A minibinder for a DUF4166 domain-containing protein from Ruegeria

A tryptophan on a helix was the most distinctive residue of the site considered here, a largely hydrophobic surface on a DUF4166 domain-containing protein from Ruegeria. An 89-residue minibinder was altered against this surface, each trial being made on the best design so far. Every structure and outcome described below was predicted by computation, and none was measured.

Target sequence: MPLALQQLHSNTGHYAGRCDIVEGRGWLIRLALHLGRFPRSANDIPVQVRIDRDDDTWQWVRDFDGHMTRSMLTFDHGADCVRERLGWLTLWLEPVVEAERLLIHIRGLSILGLRCPVFLLPRSSTVEWQSETGDFCFDVSAKMPGLGVLIRYRGWLKPVHVQMDPD

Starting binder sequence: QSRYELLERLVKKYKLSGEYQIILLAFYAALEKMDPEDLDDFFPEVVEENEDVEDKENLTKEEKIEILAEYLAEKLKEIANDNNFEDYQ

The predicted pose of the binder on its target:
Amino acid sequence: MPLALQQLHSNTGHYAGRCDIVEGRGWLIRLALHLGRFPRSANDIPVQVRIDRDDDTWQWVRDFDGHMTRSMLTFDHGADCVRERLGWLTLWLEPVVEAERLLIHIRGLSILGLRCPVFLLPRSSTVEWQSETGDFCFDVSAKMPGLGVLIRYRGWLKPVHVQMDPD
Amino acid sequence: QSRYELLERLVKKYKLSGEYQIILLAFYAALEKMDPEDLDDFFPEVVEENEDVEDKENLTKEEKIEILAEYLAEKLKEIANDNNFEDYQ
């Protein structure tokens, strides 16, 4: 797994970059996106990600040009996957390393604690990779069975270094 | 209490199985928690998308949620019917 992916997923930190966001169509899709506090469609906007840790819980705060989302991630030993709480949604995610990419599959979803049936789970096509210049790149996407595209956002991130005190 | 009566009527009207009932309940609960301003932002689009010809002005939040719950139950029935065509039909 490329260094940029390892660093972002193994460490706390602050990242900044740019992304495009395309939300799906239809009111049910918009409602679902609201439950997860997903941002609205936008082109070439600034994005920041702050990653913090408290014990076994990781917190990701994403800032999409002022639209803030907060994720709490833990490893679910019973399900053997990552559990992410995002707004009113809980996702069970399976990361898979293929060659030099990280694929993210959705294995489960609950809404306000109510478990979604497997045949209605979003189908993820999420991939992360390292660019030729060493940057973290992402293409997050999912489709809802019977409803079509849920959301797609893609872009890149670079580490943000805190200004150090003089020696 | 009124919420449970509505949900029970919709489940019966659209003959939703247990898994679809769970989804209806979850979305209804989410609609109840939604800020009125957010609900107002997408309610007109929902009415238009469902090709409803009646004027839906001056509705309370509760009235809007009831209308949205009806649309949701109908859509869940449509999804359920498509899944019952499990093969190439």

In the starting model, the binder's third and fourth helices met target W27 and its helical neighbours L28, R30, L31 and H34. The binder's second helix ran from target L31 and L35, past W88 and I111, to a stretch containing L114, P117, F119 and L120.

Trial 1. G18P+I22T+E45M was assessed, and the predicted verdict was a gain over the starting design. In the binder's third helix, E45 had formed a salt bridge with target R30, whereas M45 packed against both R30 and W27. Methionine can lie along an indole ring and the aliphatic part of an arginine, which may have repaid the lost charge pair. In the second helix, position 18 made no steady target contact as either glycine or proline, and position 22 only grazed target R115 before and after. Binder F27 also gained a contact with target L35, while binder I23 lost one with target L120. No single mutation could be credited, and all three were carried forward.

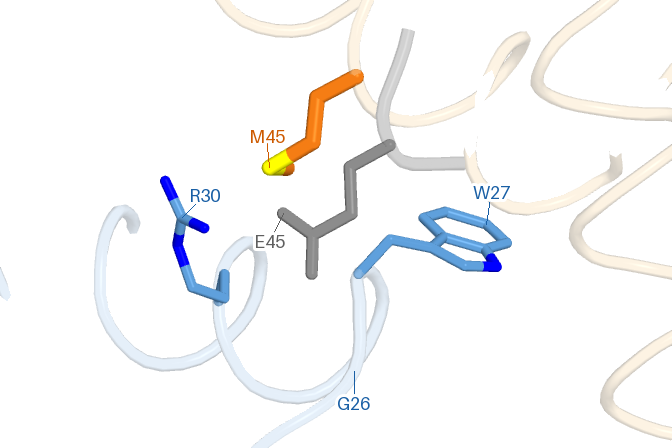
E45M beside target G26, W27 and R30, with the old side chain in gray, the new one in orange and the target's residues in blue. Only one of the repeated predictions is pictured each time, with dashes for its possible hydrogen bonds; the discussion ignores those that don't recur across predictions.

Trial 2. The modelled interaction of the E19F variant lost a great deal of strength against the best design so far. E19, in the second helix, had packed against target P117 and F119. Phenylalanine might seem a natural partner for those rings, but the variant could not be placed on the target with confidence. Perhaps the position needed a flexible side chain that could touch the rings while keeping a polar tip in water. E19 was retained.

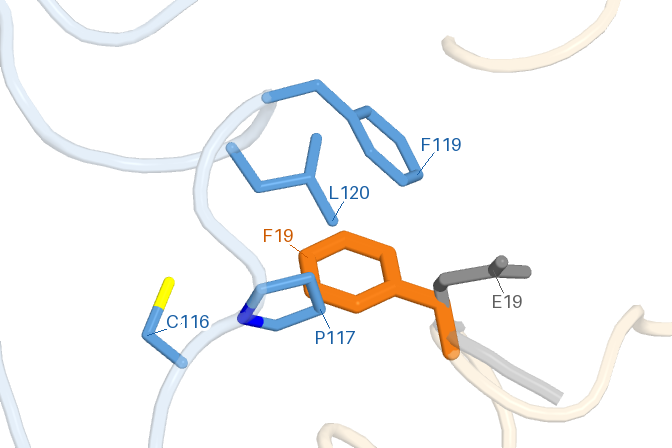
E19F, with the variant laid onto the earlier design's pose, near target C116, P117, F119 and L120.

Trial 3. The predicted affinity of the T22E variant sank far below that of the best design so far. T22, in the second helix, had only brushed target R115. Although glutamate could in principle pair with that arginine, no reliable arrangement of the complex emerged. So slight an original contact did not explain so large a loss, and threonine stayed.

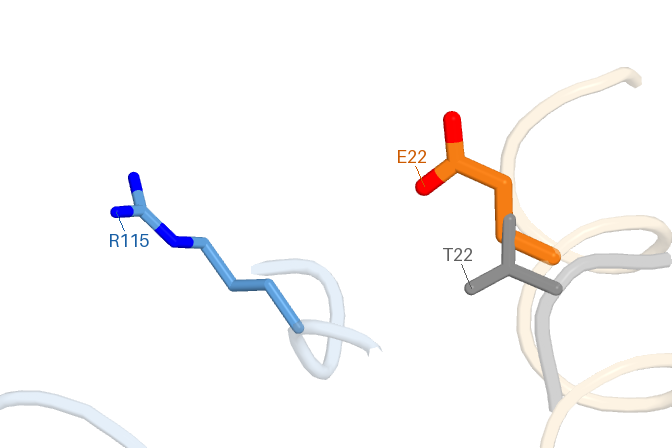
T22E shown with target R115.

Trial 4. Relative to the best design so far, V46H seemed in the prediction to disfavor complex formation strongly. V46, in the third helix, had rested against target W27, and with histidine the model gave no dependable binding position. A larger, more polar ring probably fitted poorly where a compact hydrocarbon side chain had met the indole. Valine was kept.

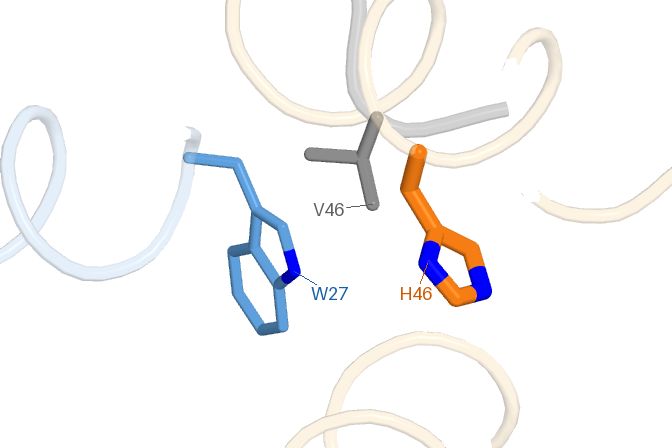
V46H shown with target W27.

Trial 5. For the binder in complex with the target, L31N was predicted to reduce affinity severely. Binder L31, in the second helix, had packed against the target's own L31, and the variant's placement was uncertain. Asparagine is close to leucine in size, but its amide needs hydrogen-bond partners that a leucine side chain cannot supply. The loss therefore suggested a need for nonpolar character here, and the mutation was discarded.

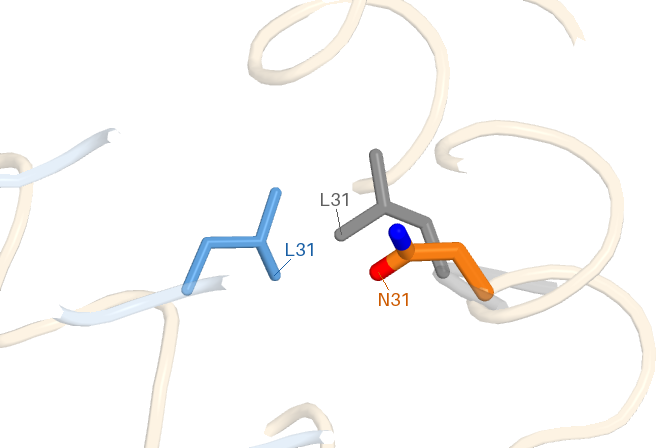
Binder mutation L31N opposite target L31.

Trial 6. By the model's reckoning, the F27Y variant was a much weaker binder than the best design so far. Binder F27, in the second helix, had nestled among target L28, L31, L35 and I111. Tyrosine adds only a hydroxyl group, yet the complex no longer took a well-defined form. The likely reason was that these aliphatic neighbours offered the hydroxyl neither room nor a hydrogen bond. Phenylalanine remained.

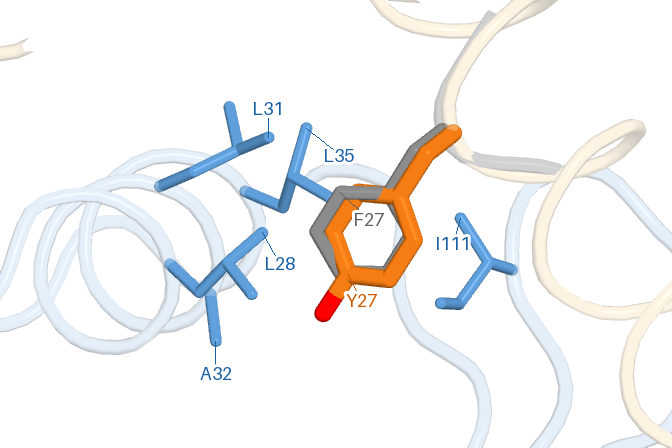
F27Y among target L28, L31, A32, L35 and I111.

Trial 7. Y20E was evaluated, and the computed verdict was neutral. Y20, in the second helix, had packed against target F119 and L120. E20 kept only the F119 contact, but binder I23 regained its contact with L120, which may have compensated. An aromatic ring was apparently not essential at this position. With no advantage to the change, the design continued with Y20.

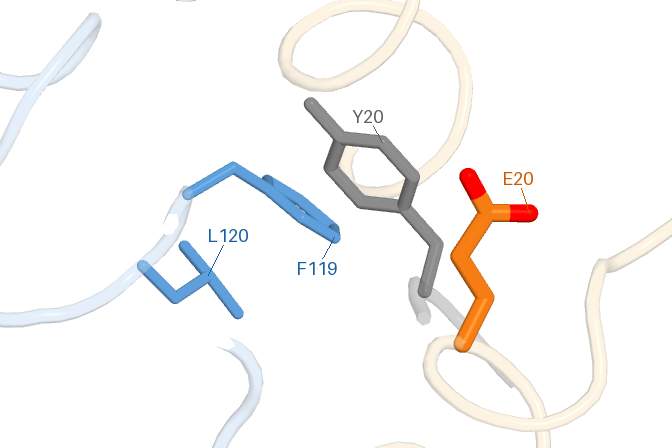
Y20E beside target F119 and L120.

Trial 8. The interaction made by the L25H variant was predicted to be far weaker than that of the best design so far. L25, in the second helix, had lain against L114 in a target loop. With histidine, the model could not settle on a bound arrangement. A polar imidazole was presumably a poor substitute in a contact between two aliphatic side chains, and leucine was kept.

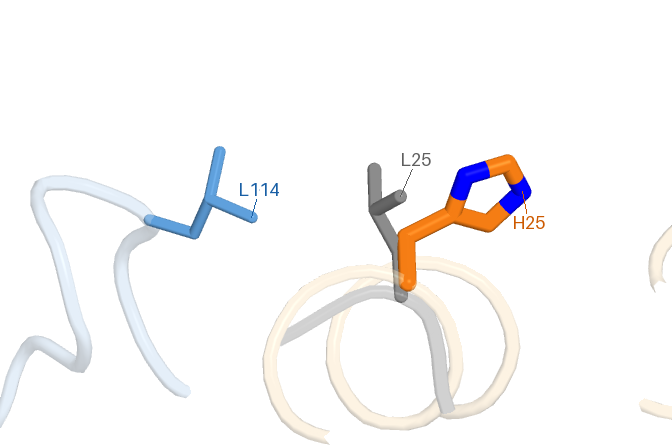
L25H shown with target L114.

Trial 9. The M45A variant's computed affinity fell plainly below that of the best design so far. M45, in the third helix, had covered target W27 and R30, whereas alanine left W27 and scarcely reached R30. Binder F27 also lost its contact with target L35. New contacts, from binder I23 to target L120 and from binder L68 to target W27, did not make up the difference. The result pointed to the value of a long side chain at position 45, although it did not show that methionine alone had outperformed the original glutamate. M45 stayed.

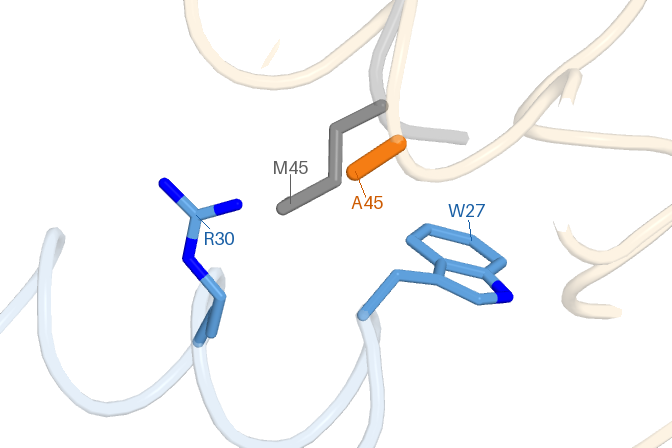
M45A beside target W27 and R30.

Trial 10. Compared with the best design so far, Y20G+T22D was predicted to disfavor complex formation heavily. In the second helix, Y20 had contacted target F119 and L120, and T22 had lightly touched target R115. No trustworthy model of the variant complex was obtained. Glycine removes the side chain that even glutamate had offered to F119, and it tends to destabilize helices. Aspartate also suits helices poorly, and it repeated the negative charge tried in T22E. Either mutation or both could have been responsible, and neither was adopted.

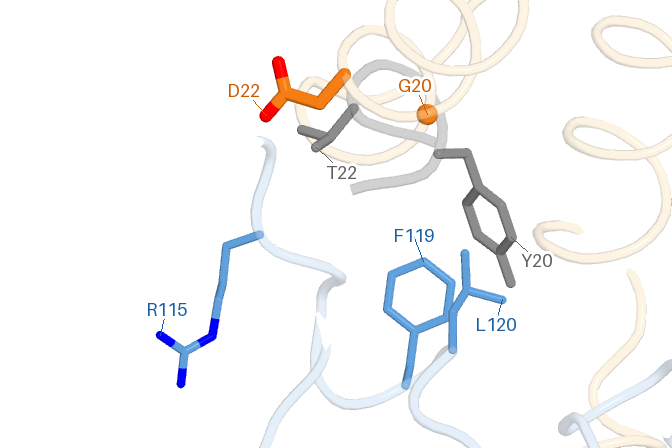
Y20G+T22D with target R115, F119 and L120.

Trial 11. In the modelled complex, L25M was an affinity-neutral change. Leucine had packed against target L114, while methionine made only glancing contact with it. Taken with L25H, this suggested that this second-helix position tolerated looser packing provided that the side chain stayed nonpolar. The design kept L25.

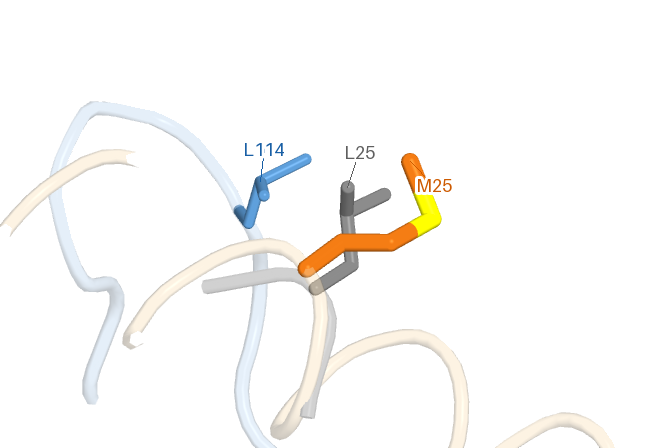
L25M shown with target L114.

Trial 12. As the model judged it, the E49Q variant bound far more weakly than the best design so far. E49, in the third helix, had packed against target W27 and made a hydrogen bond to its backbone. Glutamine has nearly the same shape, but the variant found no convincing position on the target. Backbone NH groups near the start of a helix are good partners for a carboxylate, so a neutral amide may have made a poorer anchor. E49 was retained.

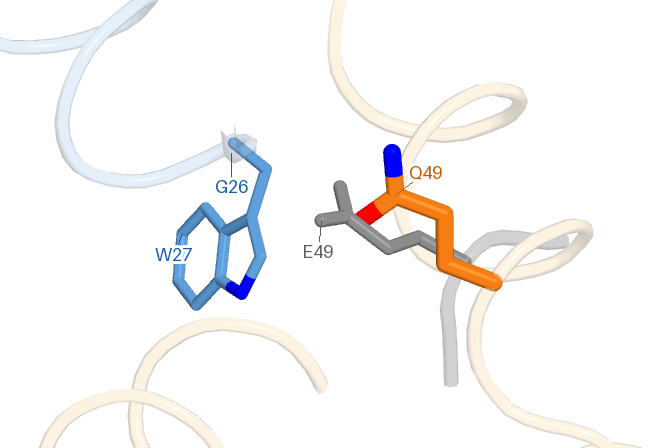
E49Q beside target G26 and W27.

Trial 13. L72W was tested, and the predicted verdict was a large loss. L72, in the fourth helix, had packed against target W27 and L28. With tryptophan, the binding mode became uncertain. Since both side chains are hydrophobic, the more probable difficulty was bulk, with a second indole crowding the space beside the target's own. Leucine remained.

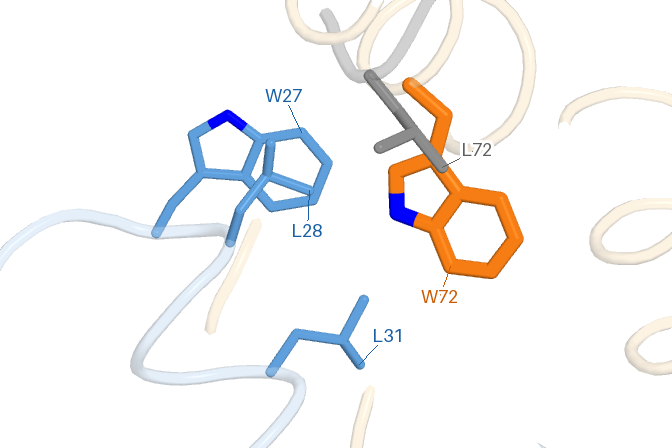
L72W near target W27, L28 and L31.

Trial 14. The modelled interaction of the I23V variant gained strength over the best design so far. I23, in the second helix, had contacted target C116 and P117. V23 kept P117 and exchanged C116 for L120. Valine is branched like isoleucine but one carbon smaller, and it may have seated more comfortably between the proline and the leucine. The mutation was carried forward.

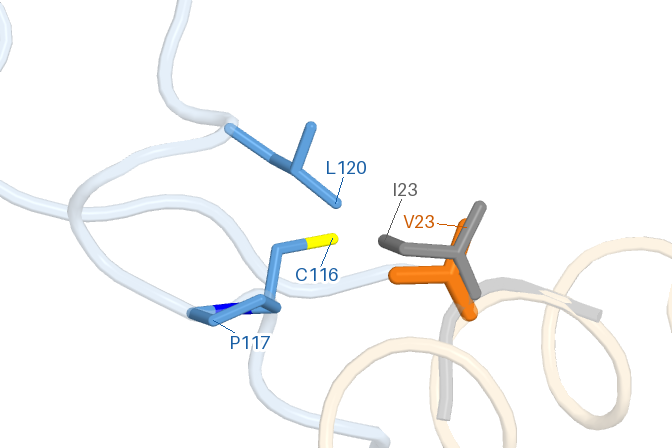
I23V with target C116, P117 and L120.

Trial 15. The F42L variant's expected affinity rose above that of the best design so far. In the third helix, leucine touched the same target residues as phenylalanine had, namely W27, R30 and L31. The surroundings shifted, however. Binder L68 came into contact with target W27, while binder F27, A30 and L72 lost contacts with target L28, L35 and W27, respectively. These changes did not by themselves explain the gain, though a smaller side chain may have let the helices settle more easily around the tryptophan. L42 was adopted.

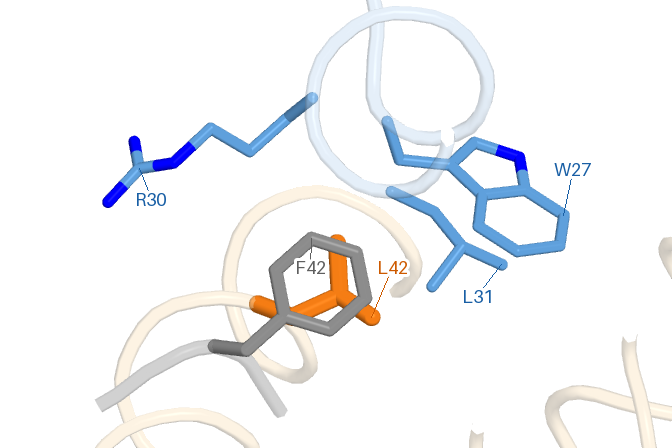
F42L against target W27, R30 and L31.

Trial 16. Relative to the best design so far, Y20F+L68M seemed in the prediction to favor complex formation. In the second helix, F20 kept tyrosine's contacts with target F119 and L120. In the fourth, M68 packed against target W27 as leucine had. Binder M34 lost its contact with target W88, and binder Y71 lost its contact with W27. A flexible methionine may have followed the indole more closely, or a ring without a hydroxyl may have suited its nonpolar neighbours, but the contacts did not settle the cause. Both mutations were kept, with neither credited separately.

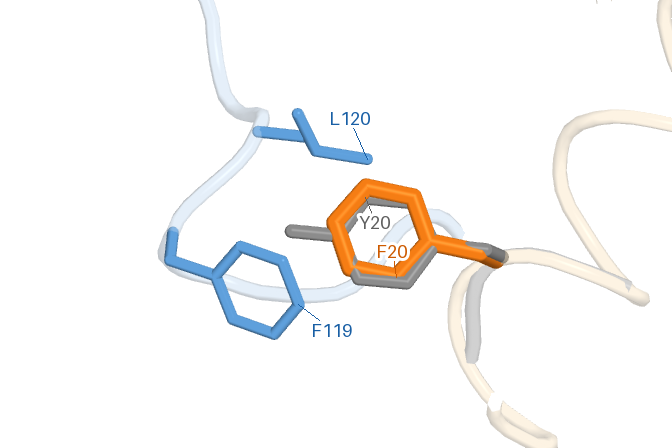
Y20F beside target F119 and L120.

The design from trial 16 was the best overall. It carried G18P+Y20F+I22T+I23V+F42L+E45M+L68M, had a confidently modelled interface, and was predicted to bind far better than the starting design.

Final binder sequence: QSRYELLERLVKKYKLSPEFQTVLLAFYAALEKMDPEDLDDLFPMVVEENEDVEDKENLTKEEKIEIMAEYLAEKLKEIANDNNFEDYQ

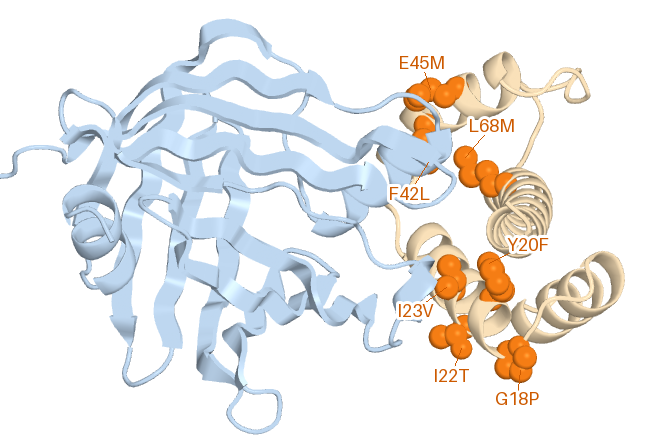
The whole final complex, with the target in pale blue, the binder in pale orange and the side chains that differ from the start as orange spheres.

Taken together, the predictions favored a binder that surrounded target W27 with nonpolar side chains of moderate size. These were leucine at binder position 42, a long methionine at 45, compact valine at 46 and methionine at 68, the last tested only in combination. E49 supplied a carboxylate to the W27 backbone, and L72 lay against neighbouring target L28. Binder K75 also met L28 and hydrogen-bonded to the backbone of target G146, although it was never varied.

Along the binder's second helix, the predictions favored F27 against target L31, L35 and I111, and leucine at 31 against target L31. They also favored leucine or methionine at 25 against target L114, and a small valine at 23 against target P117 and L120. Beside target F119, glutamate was preferred to phenylalanine at 19, while position 20 accepted either an aromatic ring or glutamate. The changes to avoid were polar groups at 25, 27, 31 and 46, the larger rings tried at 19 and 72, truncation at 45, loss of the charge at 49, and an acid at 22 despite the nearby target arginine.